Single edits to a minibinder against NatC

The target was the eukaryotic N-terminal methionine N(alpha)-acetyltransferase NatC.

Target sequence: MSQSPITYVPYENEHQLPAIIRLIENDLSEPYSVYTYRYFIHNWPHLCFLAMDKETCVGVIICKLDPHKDRQRGYIAMLAVAKDYRKRAIGSTLVEKAVHAMKKEKADEVVLETEFTNLGALGLYQRLGFIKDKRLYRYYLNGVDAFRLKLFCRTMVKD

Starting design, an 88-residue minibinder: GFKELAQKIKDSPAMQNLKKEEKRLRESGELNYKKLMHKLQKVLDKLFEKYKATTEQIYKILGVKINLFFEGDPNVSVDDFFEELEKQ

Structure prediction before any mutation:
Amino acid sequence: MSQSPITYVPYENEHQLPAIIRLIENDLSEPYSVYTYRYFIHNWPHLCFLAMDKETCVGVIICKLDPHKDRQRGYIAMLAVAKDYRKRAIGSTLVEKAVHAMKKEKADEVVLETEFTNLGALGLYQRLGFIKDKRLYRYYLNGVDAFRLKLFCRTMVKD
Amino acid sequence: GFKELAQKIKDSPAMQNLKKEEKRLRESGELNYKKLMHKLQKVLDKLFEKYKATTEQIYKILGVKINLFFEGDPNVSVDDFFEELEKQ
Repeated sequence: MSQSPITYVPYENEHQLPAIIRLIENDLSEPYSVYTYRYFIHNWPHLCFLAMDKETCVGVIICKLDPHKDRQRGYIAMLAVAKDYRKRAIGSTLVEKAVHAMKKEKADEVVLETEFTNLGALGLYQRLGFIKDKRLYRYYLNGVDAFRLKLFCRTMVKD
Repeated sequence: GFKELAQKIKDSPAMQNLKKEEKRLRESGELNYKKLMHKLQKVLDKLFEKYKATTEQIYKILGVKINLFFEGDPNVSVDDFFEELEKQ
């Protein structure tokens, strides 16, 4: 089956919102509040990237970048890829673009949470250099633990 | 205005029930910033619609919530959230 090329674009205007919202609501078992994603996109549009198959949004990453204690911390709030488009490295590419953008904005680290049994997500992020930072007991409403994954954007110096 | 909306949300039955659930989760050791932020967001979504909050009001409230709970001091509470809202 011939695959059309995927293009990757940053969020630029509100005309992109309906496609983003539809993708999130259709491709997730536990969709988050639309208000929450709009808040992230409103405040950090340059950290939101869309994967496009021609005119169709088939993937999205939504992030924030904010001070945390003595550091600039990036956060991946959402990574969604349409079911029919998985296994084409779209998720990895979206993460790479978002991390690159966060590093340009002086991020010291990037974090996210995922279900501790989600081997696909764990593999994706670990191949990109994320490590398990901590395990969060019964983090999700269904009682499932999470791993917090962390990418250090700079080498930490010991001693 | 905004103060009236914040007070209506604070006094709502849904928010009162969330505070009771918060207490139970803390006693069981199951509460963390992400879990509480998620539960709080569900209640807020319903109340934003019920009280017809404007987009500006919604983003203001969400900014307080996200900043307060994001890196989750495990001791941050719903009461702390409303204390911060009153500063707005």

All structures and binding outcomes were computed predictions, and none was measured.

In round 1, the interface after E71Y was predicted to be about as stable as before. Binder E71, in helix 4, had only grazed target H68. The tyrosine lay against target H68 and R73, and binder Q41 gained a hydrogen bond to target S33. The added contact brought no evident benefit, and the starting design remained the parent, the best design so far and the basis for the next edit.

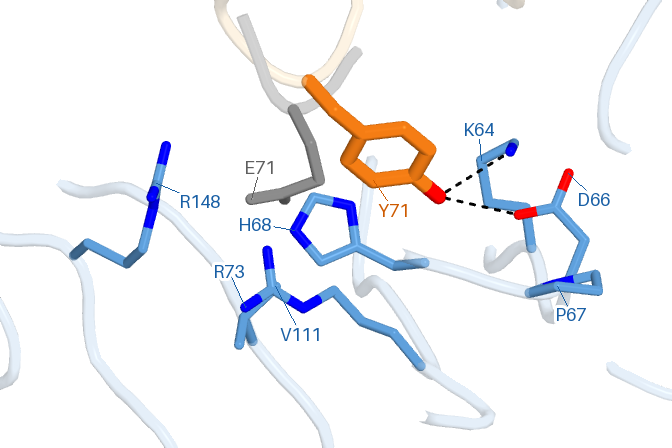
E71Y near target H68 and R73, with the old side chain in gray, the new one in orange and target residues in blue. Here and below, any dashes link polar atoms that lie close in one sampled model; the text goes by what most predictions agree on, which may be fewer bonds.

Round 2 compared D45T with the parent, and neither was predicted to be the better binder. In binder helix 3, aspartate and threonine each hydrogen-bonded to target S33 and rested against target Y35, suggesting that a short polar side chain sufficed, charged or not. New contacts from binder Y33 and K34 did not tip the balance, and D45 stayed.

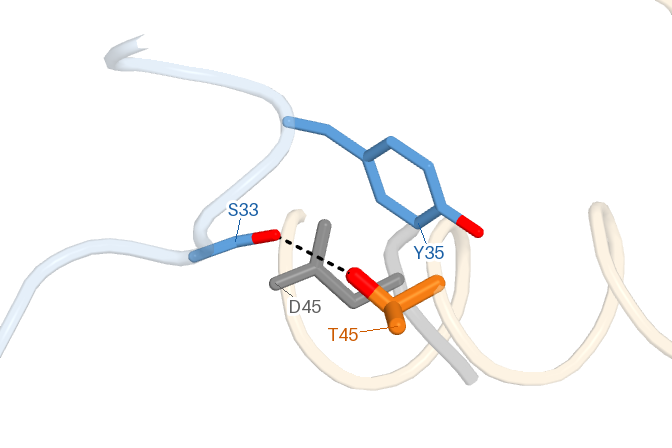
D45T beside target S33 and Y35.

In round 3, L62F moved modelled binding downward. Binder L62, in helix 4, had nestled against target Y35 and Y39, whereas the variant could not be placed reliably on the target. A rigid ring may have been too bulky for the space beside these tyrosines. Leucine was retained.

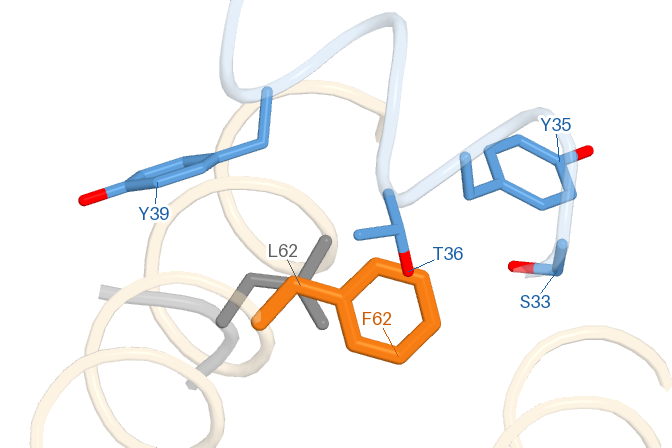
L62F with target Y35, T36 and Y39.

Round 4, N32T, gave a predicted gain in affinity. Binder N32, in the loop before helix 3, had only brushed target Y137 and Y139. Threonine lay against target R138 and hydrogen-bonded to the backbone of target Y140. Nearby, binder Y33 met target Y139, while binder K34 gained a backbone-to-backbone hydrogen bond with target Y139 and contact with target Y140. The branched threonine may have helped align this segment with the target loop. The variant became the parent.

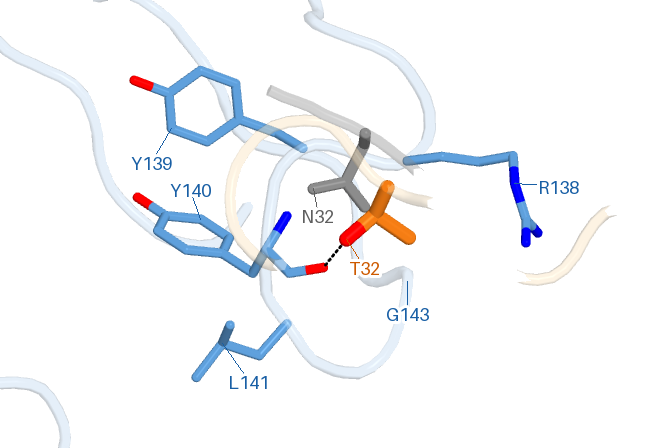
N32T beside target R138, Y139 and Y140, with the old binder laid onto the new pose.

In round 5, the prediction for F48L suggested poorer binding. Binder F48, in helix 3, had leaned on target Y35, and with leucine no dependable arrangement of the complex emerged. The tyrosine plausibly needed the broader aromatic surface of phenylalanine as a partner. The edit was dropped.

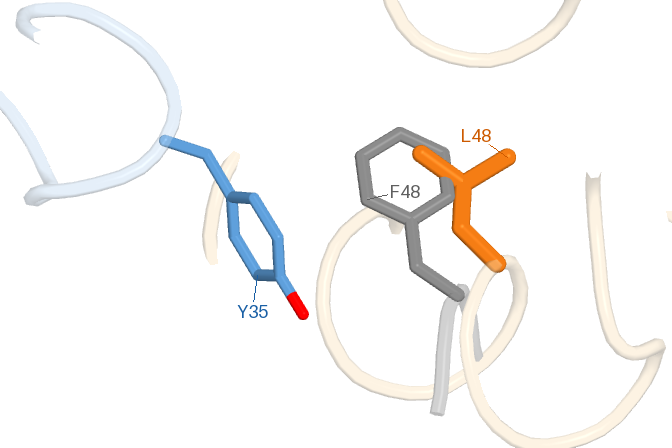
F48L beside target Y35.

Carrying L62A in round 6, the binder was expected to be far weaker than the parent. Leucine had bridged target Y35 and Y39, and the alanine variant's position on the target was uncertain. A methyl group probably left that hydrophobic space unfilled. Together with L62F, this suggested a narrow tolerance for size, and L62 was kept.

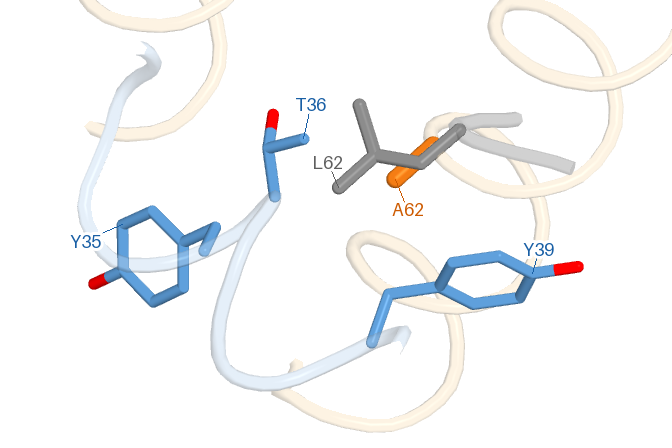
L62A with target Y35, T36 and Y39.

In round 7, the modelled interface after H38L was about as stable as the parent's. Histidine and leucine at this helix 3 position both touched target L141, so greater hydrophobicity apparently added little to an existing contact. The parent was unchanged.

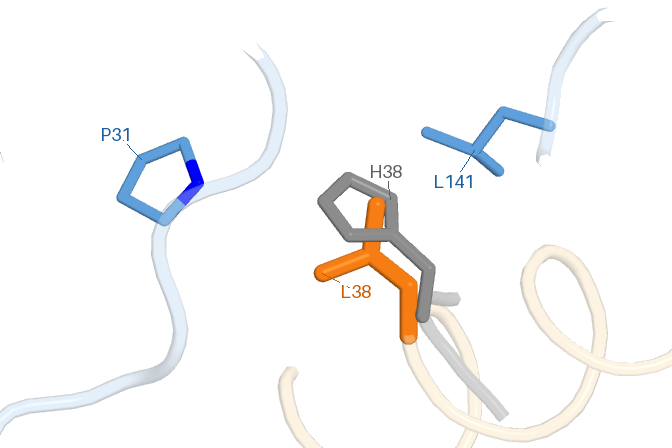
H38L near target P31 and L141.

Round 8 set G63I against the parent, and the parent was predicted to be the better binder by far. Binder G63, in helix 4, had made only glancing contact with target Y39, and the variant yielded no trustworthy placement. Isoleucine may have crowded a spot where the lack of a side chain let the helix approach closely. Glycine stayed.

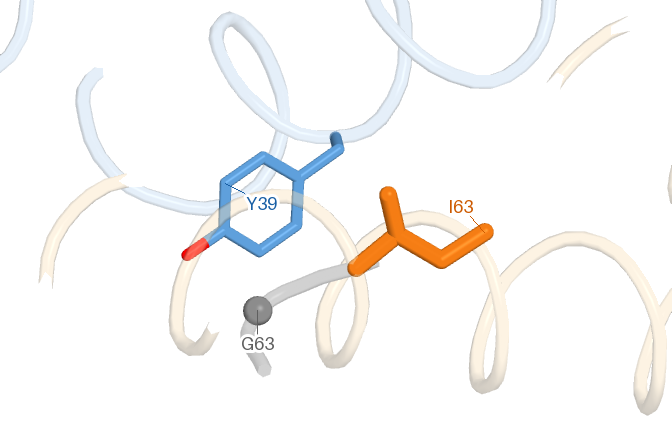
G63I near target Y39, with the variant laid onto the parent's pose.

In round 9, E49H moved computed binding neither up nor down. Binder E49, in helix 3, had skimmed target Y35, and histidine made no persistent target contact, although binder Y33 gained one with target L136. The position appeared peripheral, and the edit was not kept.

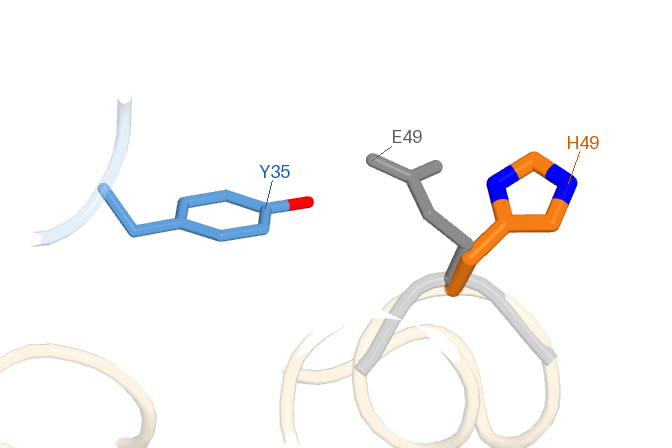
E49H near target Y35.

Round 10, F70Q, read as a gain in predicted affinity. In the parent, binder F70 in helix 4 had rested against target H68, R73 and Y75. Q70 gave up that packing and made a hydrogen bond to target R148 through its backbone. A polar side chain may have suited this basic patch better, or losing the ring may have let the backbone approach. The edit was carried forward with N32T.

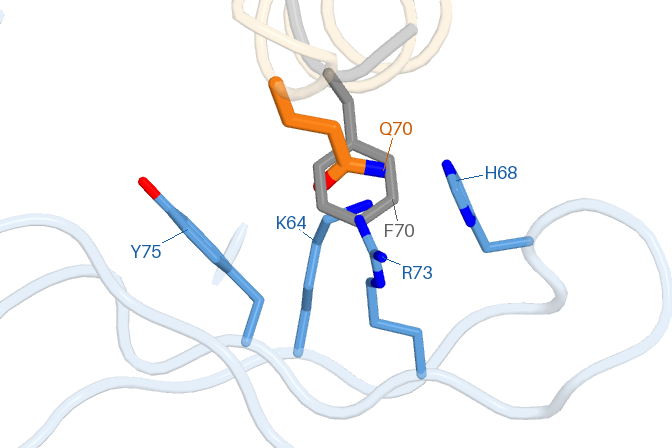
F70Q among target K64, H68, R73 and Y75.

In round 11, modelling of Y33V suggested much better binding. Binder Y33, at the start of helix 3, had lain against target Y139. Valine kept that contact and added a backbone-to-backbone hydrogen bond with target R138. Elsewhere, binder H38 met target E30, and binder Y59 hydrogen-bonded to target H42. The smaller, branched side chain plausibly let the main chains pair more closely. Y33V joined the parent.

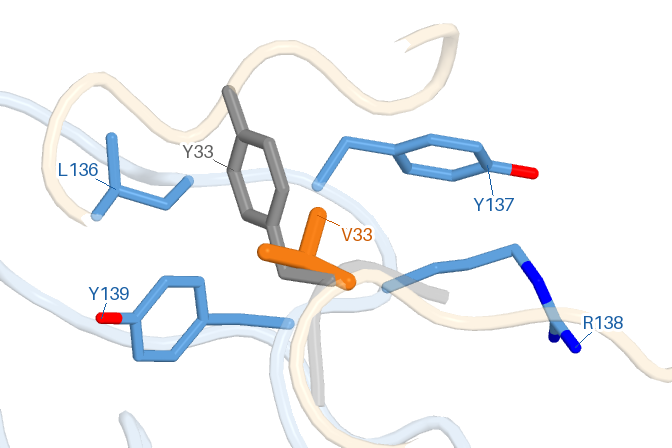
Y33V alongside target L136, Y137, R138 and Y139.

Carrying Y59D in round 12, the binder was predicted to bind much like the parent. Binder Y59, in helix 4, had contacted target R38, Y39 and H42. Aspartate kept the contact with target Y39 and hydrogen-bonded to target N43 instead of H42. Binder E71 gained a salt bridge with target R73, while binder G29 lost its backbone hydrogen bond to target R138. These changes may have offset one another, and Y59 was retained.

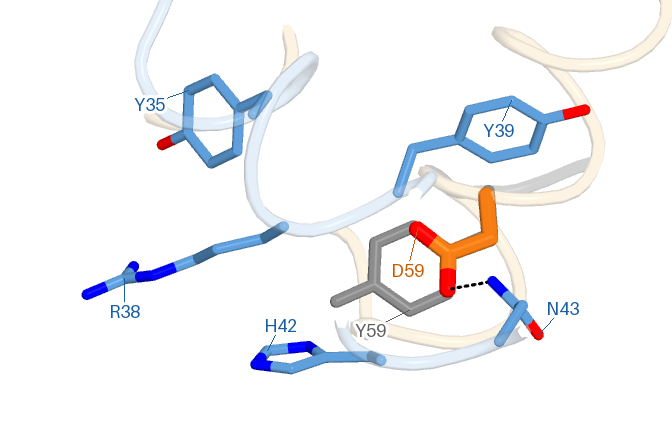
Y59D with target R38, Y39, H42 and N43.

In round 13, the interface after Q41V was predicted to be far less stable. Binder Q41, in helix 3, had sat against target S33, which valine scarcely reached, and the hydrogen bond from binder Y59 to target H42 disappeared. Glutamine's length and polarity probably suited the serine, and valine's low helix propensity may have added to the cost. The edit was discarded.

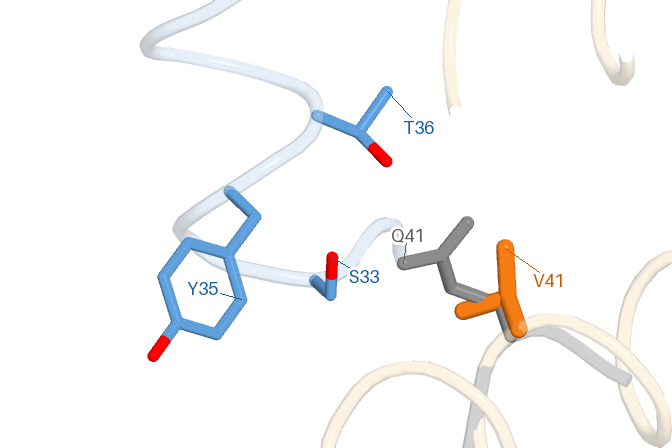
Q41V near target S33, Y35 and T36.

Between the parent and the E30Q variant of round 14, neither emerged as the better predicted binder. Binder E30, in a loop, had been in marginal contact with target R138, and glutamine formed no lasting contact. The negative charge seemed to contribute little despite the nearby arginine. The parent stood.

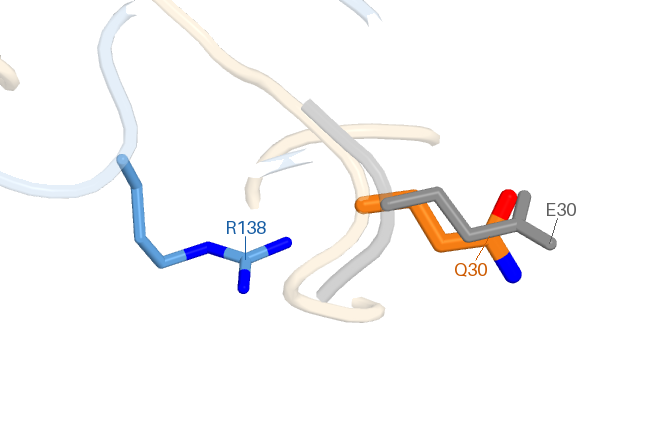
E30Q near target R138.

In round 15, Y59F left modelled binding level with the parent's. Phenylalanine preserved the packing against target R38, Y39 and H42 but lacked the hydroxyl to hydrogen-bond with that histidine. As with Y59D, the bond appeared dispensable. The edit was not adopted.

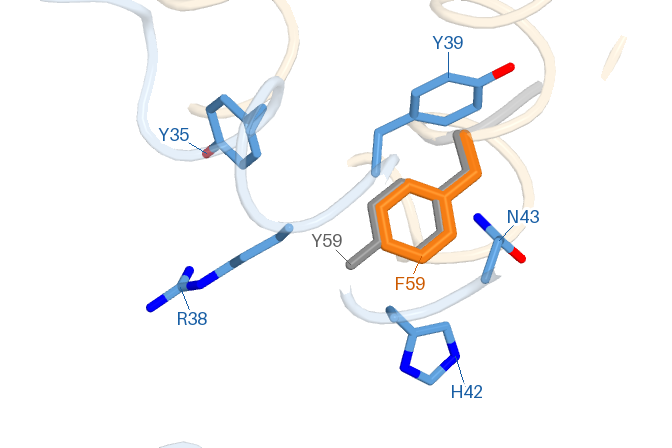
Y59F with target R38, Y39 and H42.

Round 16, N67W, gave a predicted loss in affinity. Binder N67, in helix 4, had hydrogen-bonded to target K64. Tryptophan lost that bond and only grazed target H68, and binder Y59 lost its hydrogen bond to target H42. A small hydrogen-bond acceptor probably suited the lysine better than a bulky ring did. N67 was kept.

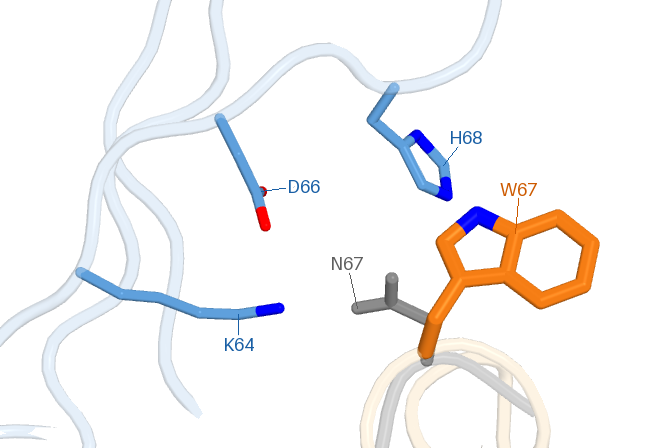
N67W near target K64, D66 and H68.

The best design overall was the round 11 variant, which carried N32T, Y33V and F70Q. It was predicted to bind far better than the start, with a confidently modelled interface.

Final design: GFKELAQKIKDSPAMQNLKKEEKRLRESGELTVKKLMHKLQKVLDKLFEKYKATTEQIYKILGVKINLFQEGDPNVSVDDFFEELEKQ

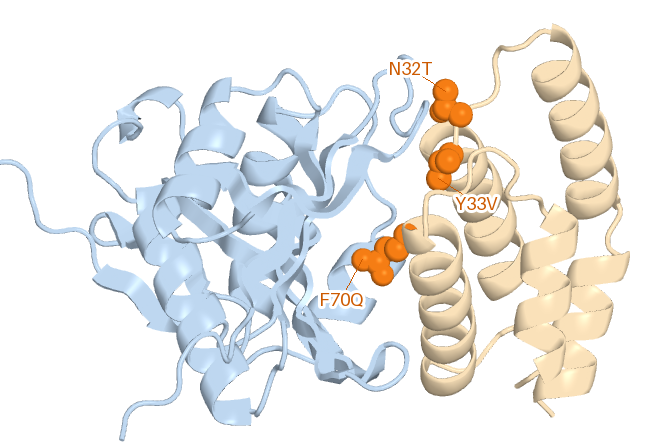
The final complex, with the target in pale blue, the binder in pale orange and the side chains changed by N32T, Y33V and F70Q as orange spheres.

The predictions favored a binder that fitted closely against the target helix bearing Y35 and Y39. That meant an aromatic ring at binder position 48, a medium-sized aliphatic side chain at 62 and glycine at 63, with the long, polar Q41 reaching target S33. Binder I66 also lay against target Y39 and F40 but was never varied. Along the target loop from R138 to Y140, they favored compact, branched residues at binder positions 32 and 33, which accompanied backbone pairing by binder V33 and K34. Near target K64 and R148, they favored polar amides at binder positions 67 and 70.

Binder positions 30, 38, 45, 49, 59 and 71 tolerated the substitutions tried without predicted benefit. The choices to avoid in the binder, by these predictions, were shortening Q41 or F48, shrinking or enlarging L62, adding bulk at G63, and placing large aromatic rings at positions 33, 67 or 70.